Client: My target is a GntR family transcriptional regulator from Bacillus: MELFKRTNLDKTELLLLYIMKELEADKAPVKLSYNQLQDYLRANRNTTSKAIKGLKEQGLLSVTVGQGKASNTYQLILGTKV

My starting design is an antibody Fv: VH: QVQLQESGPGLVKPSETLSLTCTVSGFSVSSYNSHWVRQAPGKGLEWLGVISTEGKTKYNTPFTSRLTISVDTSKNQFSLKLSSVTAADTAVYYCARENKYALEHWGQGTLVTVSS VL: EIVLTQSPDFQSVTPKEKVTITCRASQSVINRLHWYQQKPDQSPKLLIKHAEFLQSGIPSRFSGSGSGTDFTLTINSLEAEDAATYYCQQHLELPLTFGQGTKLEIK

Co-folded model of the target and the binder:
């Protein structure tokens, strides 16, 4: 996989990437609570936040913060079209 | 230790072909998308094109008929050829490596002057 | 093609003052927006990638913000060495495009 060779994702970041791909977050933004993400990742809040930040920093994920107590919206960004 | 360095003639006659090579070290040219960018004297940055790790190319619209980007993995190099040059092609030419969807590493640039 | 428009084109600034440079995209680039610094006779240097992430070795006085179409580069307290031209650049789609540049001089 080209993406795997071109990034240095840790195990939690790889799992998060796979979860977002399974939810088709590359095709349309997906609304998820932190509790849902923690359940999918089988991880605590700090580990979940670190994985989200890692994907954002590598240009793979964009997060739109929900208003008030609303869940955040996630968009997976895979390659630039060539 | 990642390094890119442009090389080629600094002077090219009008109507001829501008040919540059980017020699890379600290990584394999086959592992990253490779880009060319130029900058006319006193002007802004202009993206020219990319060659992907699979050898696919995409060129900026004004250059589609004149530009060829290629790779030589055995020499760890990628190259630019721009045909039918005019004075408007006088610029500093940069090669750059893409990583994580950004041009993180750039060569030092080489000035190419198109003049009779 | 995504057009990036920077503001201002030119700014002369007293040391220690705060500098704000903006970049507006003609359509959403999500967070695939980067900032480069270019000093005279040098290649561009990546300062900030993906709108907000400061590159290793770049002073913490530099910061970036924004998403979608509106982005900002901030220099919190200008140093003399920050005199340069600054470019935004989008990496969402090809062709890659740069802003026209913002030239920053020291007063």

How does it sit?

Consultant: Every structure and outcome here is a computed prediction, not a laboratory measurement. Numbering runs sequentially along each chain.

Heavy-chain E98 forms a salt bridge with target R6, to which heavy-chain N33 hydrogen-bonds. Heavy-chain K100 rests on target Q58, and heavy-chain Y101 on target L60 and G79. Light-chain R32 hydrogen-bonds to the target backbone at G59 and I77, light-chain E52 pairs with target K56, and light-chain F53 lies across a target helix.

Client: Is heavy-chain K100→Y + heavy-chain Y101→Q + light-chain Q55→E likely to make the binder stickier?

Consultant: No, it is predicted to be less sticky. Position 100 moves from target Q58 to R6 and L60, while 101 leaves target L60 and G79 for I77 and the L78 backbone. Light-chain 55 makes no lasting contact either way. The pose shifts, gaining heavy-chain bonds to target T80 but losing light-chain bonds to target G59 and L61. No single swap can be blamed.

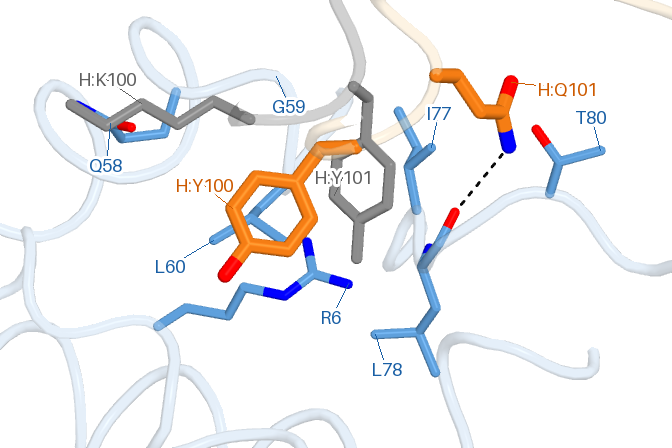
Heavy-chain Y101→Q + K100→Y near target R6, L60 and I77, with old side chains gray, new ones orange and target residues blue. Only one of the repeated predictions is pictured each time, with dashes for its possible hydrogen bonds; the description keeps to bonds found in a majority of the models.

Client: Is the heavy-chain T57→W candidate a stronger binder than the current lead?

Consultant: No, it is predicted to be equivalent, so the starting design stays. Tryptophan only grazes target V82, as threonine does, although heavy-chain K56 now meets that valine.

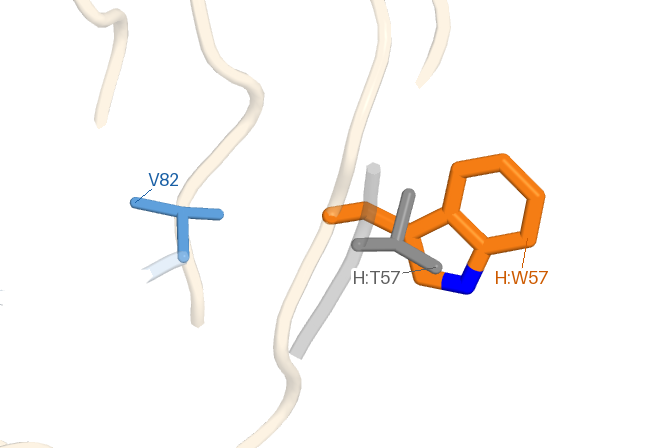
Heavy-chain T57→W with target V82.

Client: Does heavy-chain K100→R weaken or strengthen the grip?

Consultant: Neither, the modelled grip is essentially unchanged. Both long, positive side chains lean on target Q58, and arginine finds no additional partner.

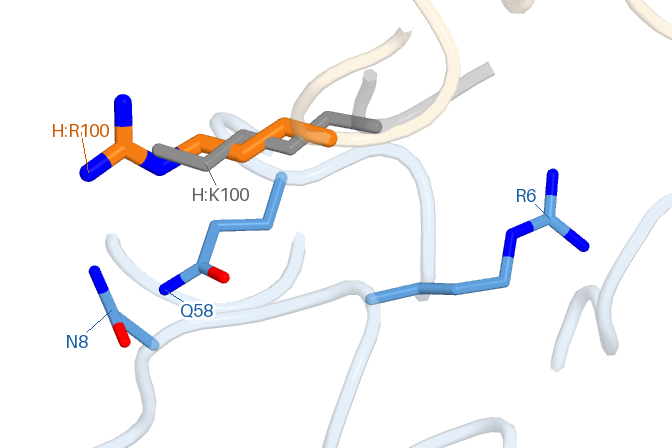
Heavy-chain K100→R with target R6, N8 and Q58.

Client: Does heavy-chain S52→N hurt binding?

Consultant: No, predicted binding is about the same. Serine has no consistent partner, whereas asparagine reaches target V82, apparently too small a gain to matter.

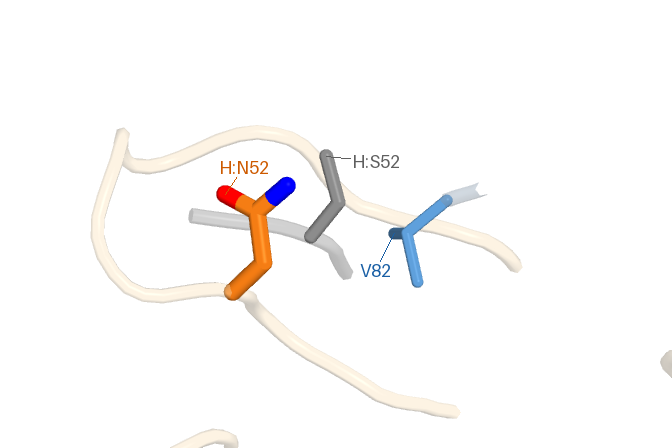
Heavy-chain S52→N with target V82.

Client: Up, down or flat: how does heavy-chain E98→W affect binding?

Consultant: Far down, in the prediction. Glutamate pairs with target R6, but with tryptophan the binder cannot be placed reliably. Losing the negative charge, adding bulk, or both could be responsible.

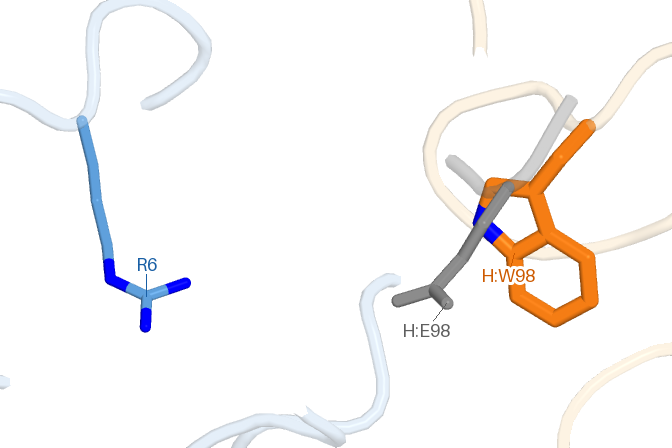
Heavy-chain E98→W with target R6.

Client: Is light-chain F53→R likely to make the binder stickier?

Consultant: No, it is expected to be much less sticky. Phenylalanine covers target K53, K56 and E57. Arginine gains a salt bridge to E57 but loses both lysines. A ring probably suits their hydrocarbon stems better than another positive charge does.

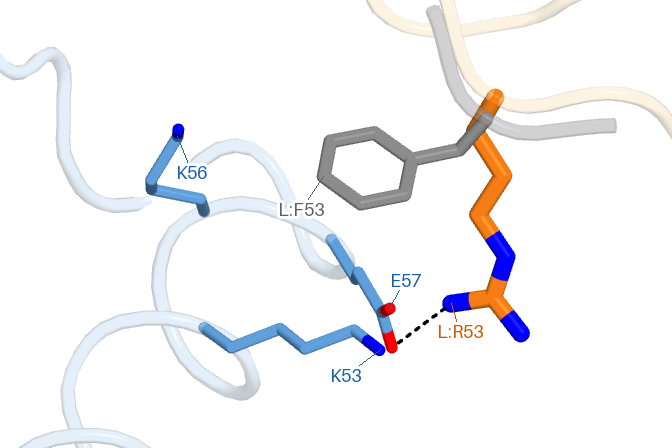
Light-chain F53→R with target K53, K56 and E57.

Client: Is the light-chain R32→Y candidate stronger than the current lead?

Consultant: No, it is predicted to be far weaker. Arginine lies against target I77 and bonds to the backbone there and at G59. Tyrosine yields no trustworthy pose, so a poor fit for its rigid ring is only an inference.

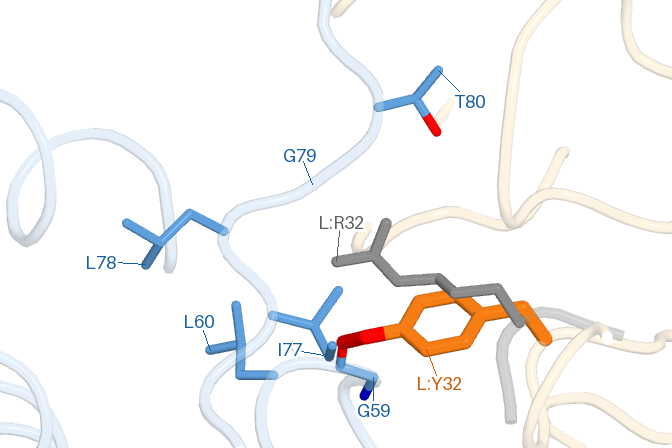
Light-chain R32→Y with target G59, L60 and I77 through T80.

Client: Does heavy-chain E54→Q + light-chain R32→E + light-chain H50→E weaken or strengthen the grip?

Consultant: It weakens the predicted grip, and the binder docks differently. Heavy-chain 54 escapes the like charge of target E2 and bonds to the target K56 backbone. Light-chain 32 trades its backbone bonds for a salt bridge with target R6. Light-chain 50 leaves target Q58 and G59 for E2, again putting two acids together. The individual effects cannot be separated.

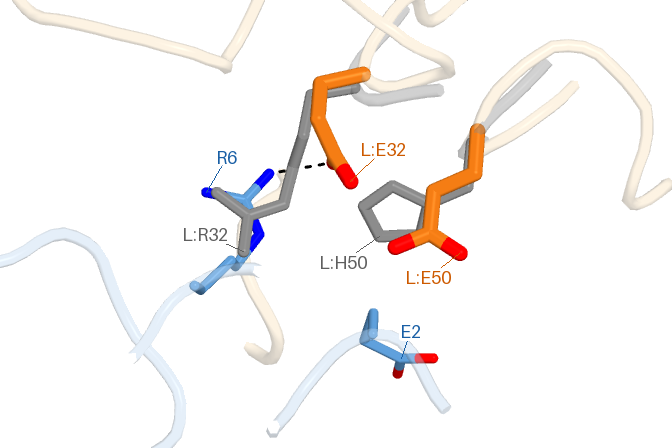
Light-chain R32→E + H50→E with target E2 and R6, the old binder laid onto the new pose.

Client: Does light-chain H91→Y hurt binding?

Consultant: Yes, predicted binding suffers badly, and no dependable pose emerges. Histidine bonds to target T80 through its own backbone, which tyrosine shares, so that contact does not explain the loss.

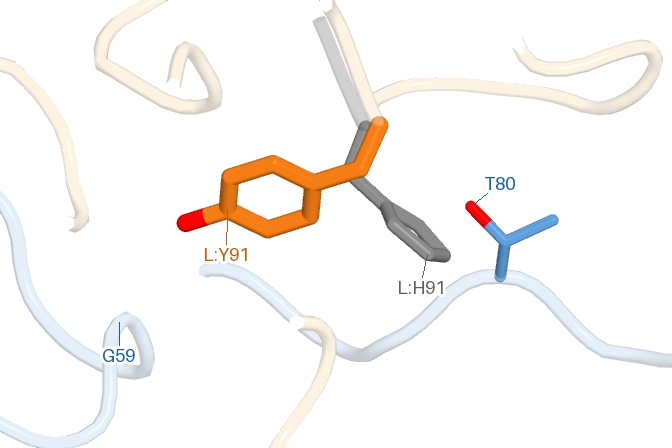
Light-chain H91→Y with target G59 and T80.

Client: Up, down or flat for heavy-chain S31→Y?

Consultant: Flat, as computed. Serine has no stable contact and tyrosine merely brushes target K5. The starting design remains the current lead.

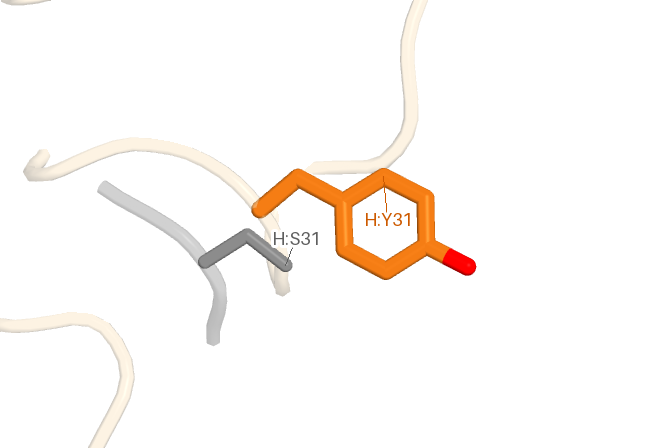
Heavy-chain S31→Y, with no target residue close enough to draw.

Client: Is heavy-chain N33→Y likely to make the binder stickier?

Consultant: Yes, it is predicted to be stickier and becomes the current lead. Asparagine offers a hydrogen bond to target R6. Tyrosine instead nestles against target E2, R6 and V82 and hydrogen-bonds to E2. Heavy-chain T53 and E54 also engage E2, although heavy-chain Y101 loses its bond to target G79. The ring plausibly helps by spanning the target's first helix and its tail.

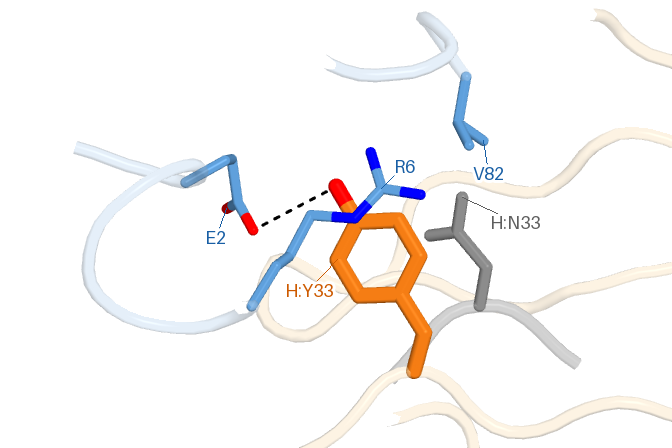
Heavy-chain N33→Y with target E2, R6 and V82.

Client: Is the light-chain F53→Q candidate stronger than the current lead?

Consultant: No, it is modelled as weaker. Glutamine bonds to the target K56 backbone but gives up the ring's coverage of K53, K56 and E57. Heavy-chain T53 and E54 also lose contacts with target E2. As with arginine, a polar link seems a poor substitute for broad packing.

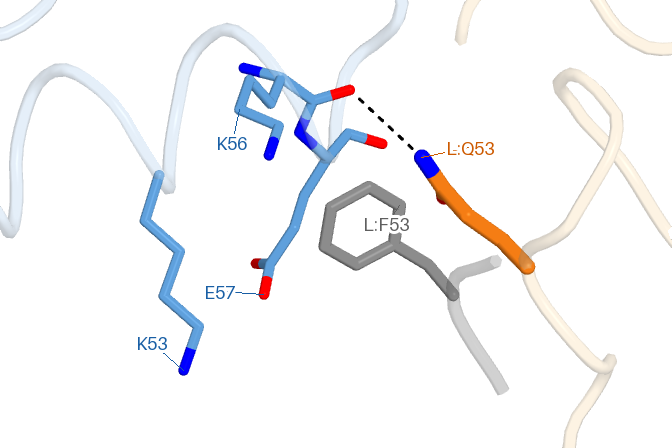
Light-chain F53→Q with target K53, K56 and E57.

Client: Does heavy-chain S31→D + K100→Q + Y101→F weaken or strengthen the grip?

Consultant: It strengthens the predicted grip, and all three swaps carry forward. Position 31 still only skims target K5. Glutamine keeps the lysine's contact with target Q58 and its backbone bond to R6, adding a hydrogen bond to N8. Phenylalanine keeps the current lead's contacts with target L3, R6, L60 and G79, but drops T7. Light-chain K49 also reaches target E57. Shedding a positive charge near R6, or a hydroxyl among leucines, might help, but neither is tested alone.

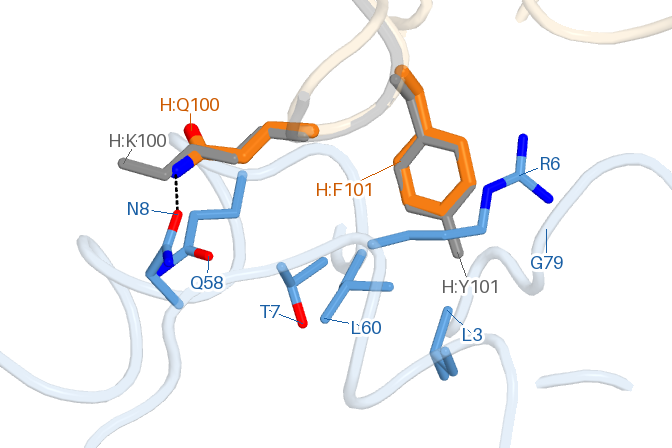
Heavy-chain Y101→F + K100→Q with target L3, R6, N8, Q58 and L60.

Client: Does heavy-chain N99→D + Q100→S + F101→Y hurt binding?

Consultant: Yes, it hurts predicted binding, so the current lead stands. Positions 99 and 100 both lose hydrogen bonds to target N8. Aspartate hardly reaches target R6, while serine retains the R6 backbone bond and Q58 contact. Tyrosine exchanges target L3 for T7. Losing N8 or L3 could matter, but the swaps come together.

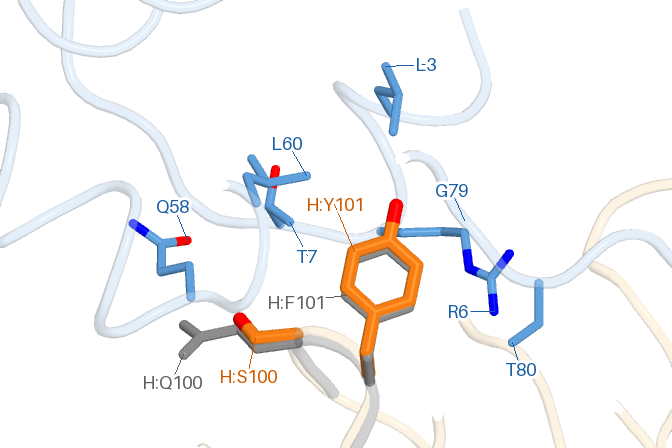
Heavy-chain F101→Y + Q100→S with target L3, R6, T7 and Q58.

Client: Up, down or flat for light-chain R32→Q?

Consultant: Up, by prediction, making this the current lead. Arginine by now bonds to the target backbone at G59, I77 and L78. Glutamine keeps only the G59 bond and the packing against I77, while heavy-chain F101 picks up target T7. With hydrogen bonds lost, the contacts do not clearly explain the gain.

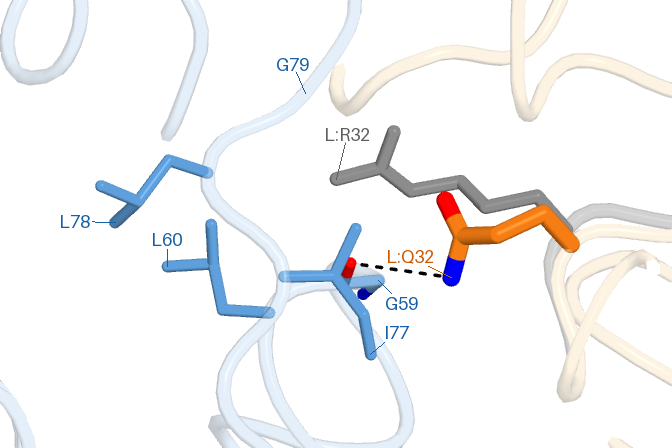
Light-chain R32→Q with target G59, I77 and L78.

Client: Is heavy-chain Y33→W likely to make the binder stickier?

Consultant: No, expected stickiness is unchanged, and tyrosine stays. Tryptophan preserves its contacts and adds target T80 and K81. Meanwhile, target V82 trades heavy-chain V50 and light-chain L94 for heavy-chain K56 and K58, so gains and losses may cancel.

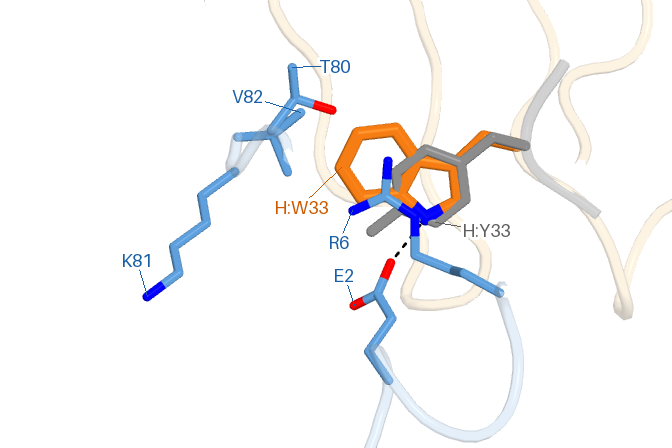
Heavy-chain Y33→W with target E2, R6, T80, K81 and V82.

Client: Is the heavy-chain Y33→F candidate stronger than the current lead?

Consultant: No, it is computed to be equivalent and is not kept. Phenylalanine loses the hydrogen bond to target E2 but still fits against E2, R6 and V82, and heavy-chain S52 now meets that valine. This suggests the ring matters more than the hydroxyl.

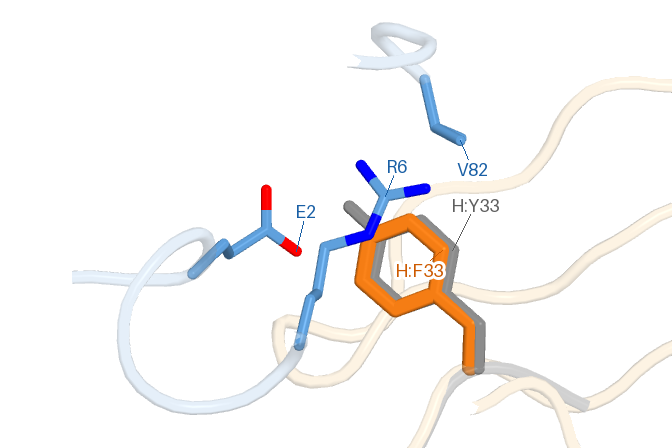
Heavy-chain Y33→F with target E2, R6 and V82.

Client: Which design comes out best?

Consultant: The one carrying heavy-chain S31→D + N33→Y + K100→Q + Y101→F and light-chain R32→Q. It is predicted to bind far better than the start, with a confidently modelled interface.

Its sequence is: VH: QVQLQESGPGLVKPSETLSLTCTVSGFSVSDYYSHWVRQAPGKGLEWLGVISTEGKTKYNTPFTSRLTISVDTSKNQFSLKLSSVTAADTAVYYCARENQFALEHWGQGTLVTVSS VL: EIVLTQSPDFQSVTPKEKVTITCRASQSVINQLHWYQQKPDQSPKLLIKHAEFLQSGIPSRFSGSGSGTDFTLTINSLEAEDAATYYCQQHLELPLTFGQGTKLEIK

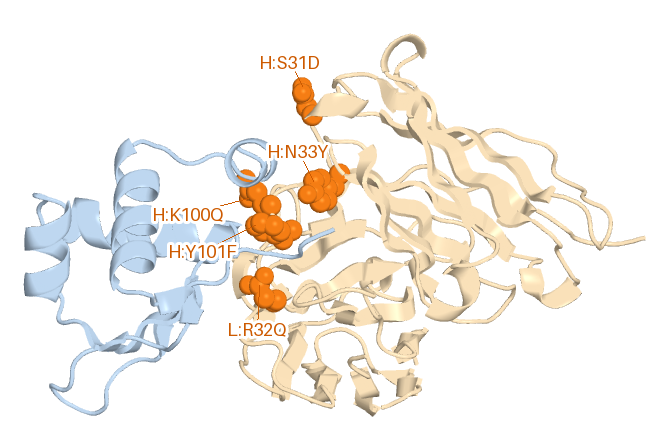
The whole final complex, with the target pale blue, the binder pale orange and side chains that differ from the start as orange spheres.

Client: What does this target want from a binder?

Consultant: The predictions favor aromatic rings at three sites. Heavy-chain 33 spans target E2, R6 and V82, with tyrosine, phenylalanine and tryptophan serving about equally. Heavy-chain F101 sits among target L3, R6, L60 and G79, and light-chain F53 covers target K53, K56 and E57.

Around these, they favor heavy-chain E98 opposite target R6, and glutamine at light-chain 32 against the target G59 backbone. Glutamine also appears to suit heavy-chain 100, though its support, like that for phenylalanine at 101, comes only from combined swaps.

They argue against tryptophan at heavy-chain 98, tyrosine at light-chain 32 or 91, and trading the light-chain 53 ring for a polar side chain. Glancing contacts from heavy-chain 31, 52 or 57 bring no predicted benefit on their own.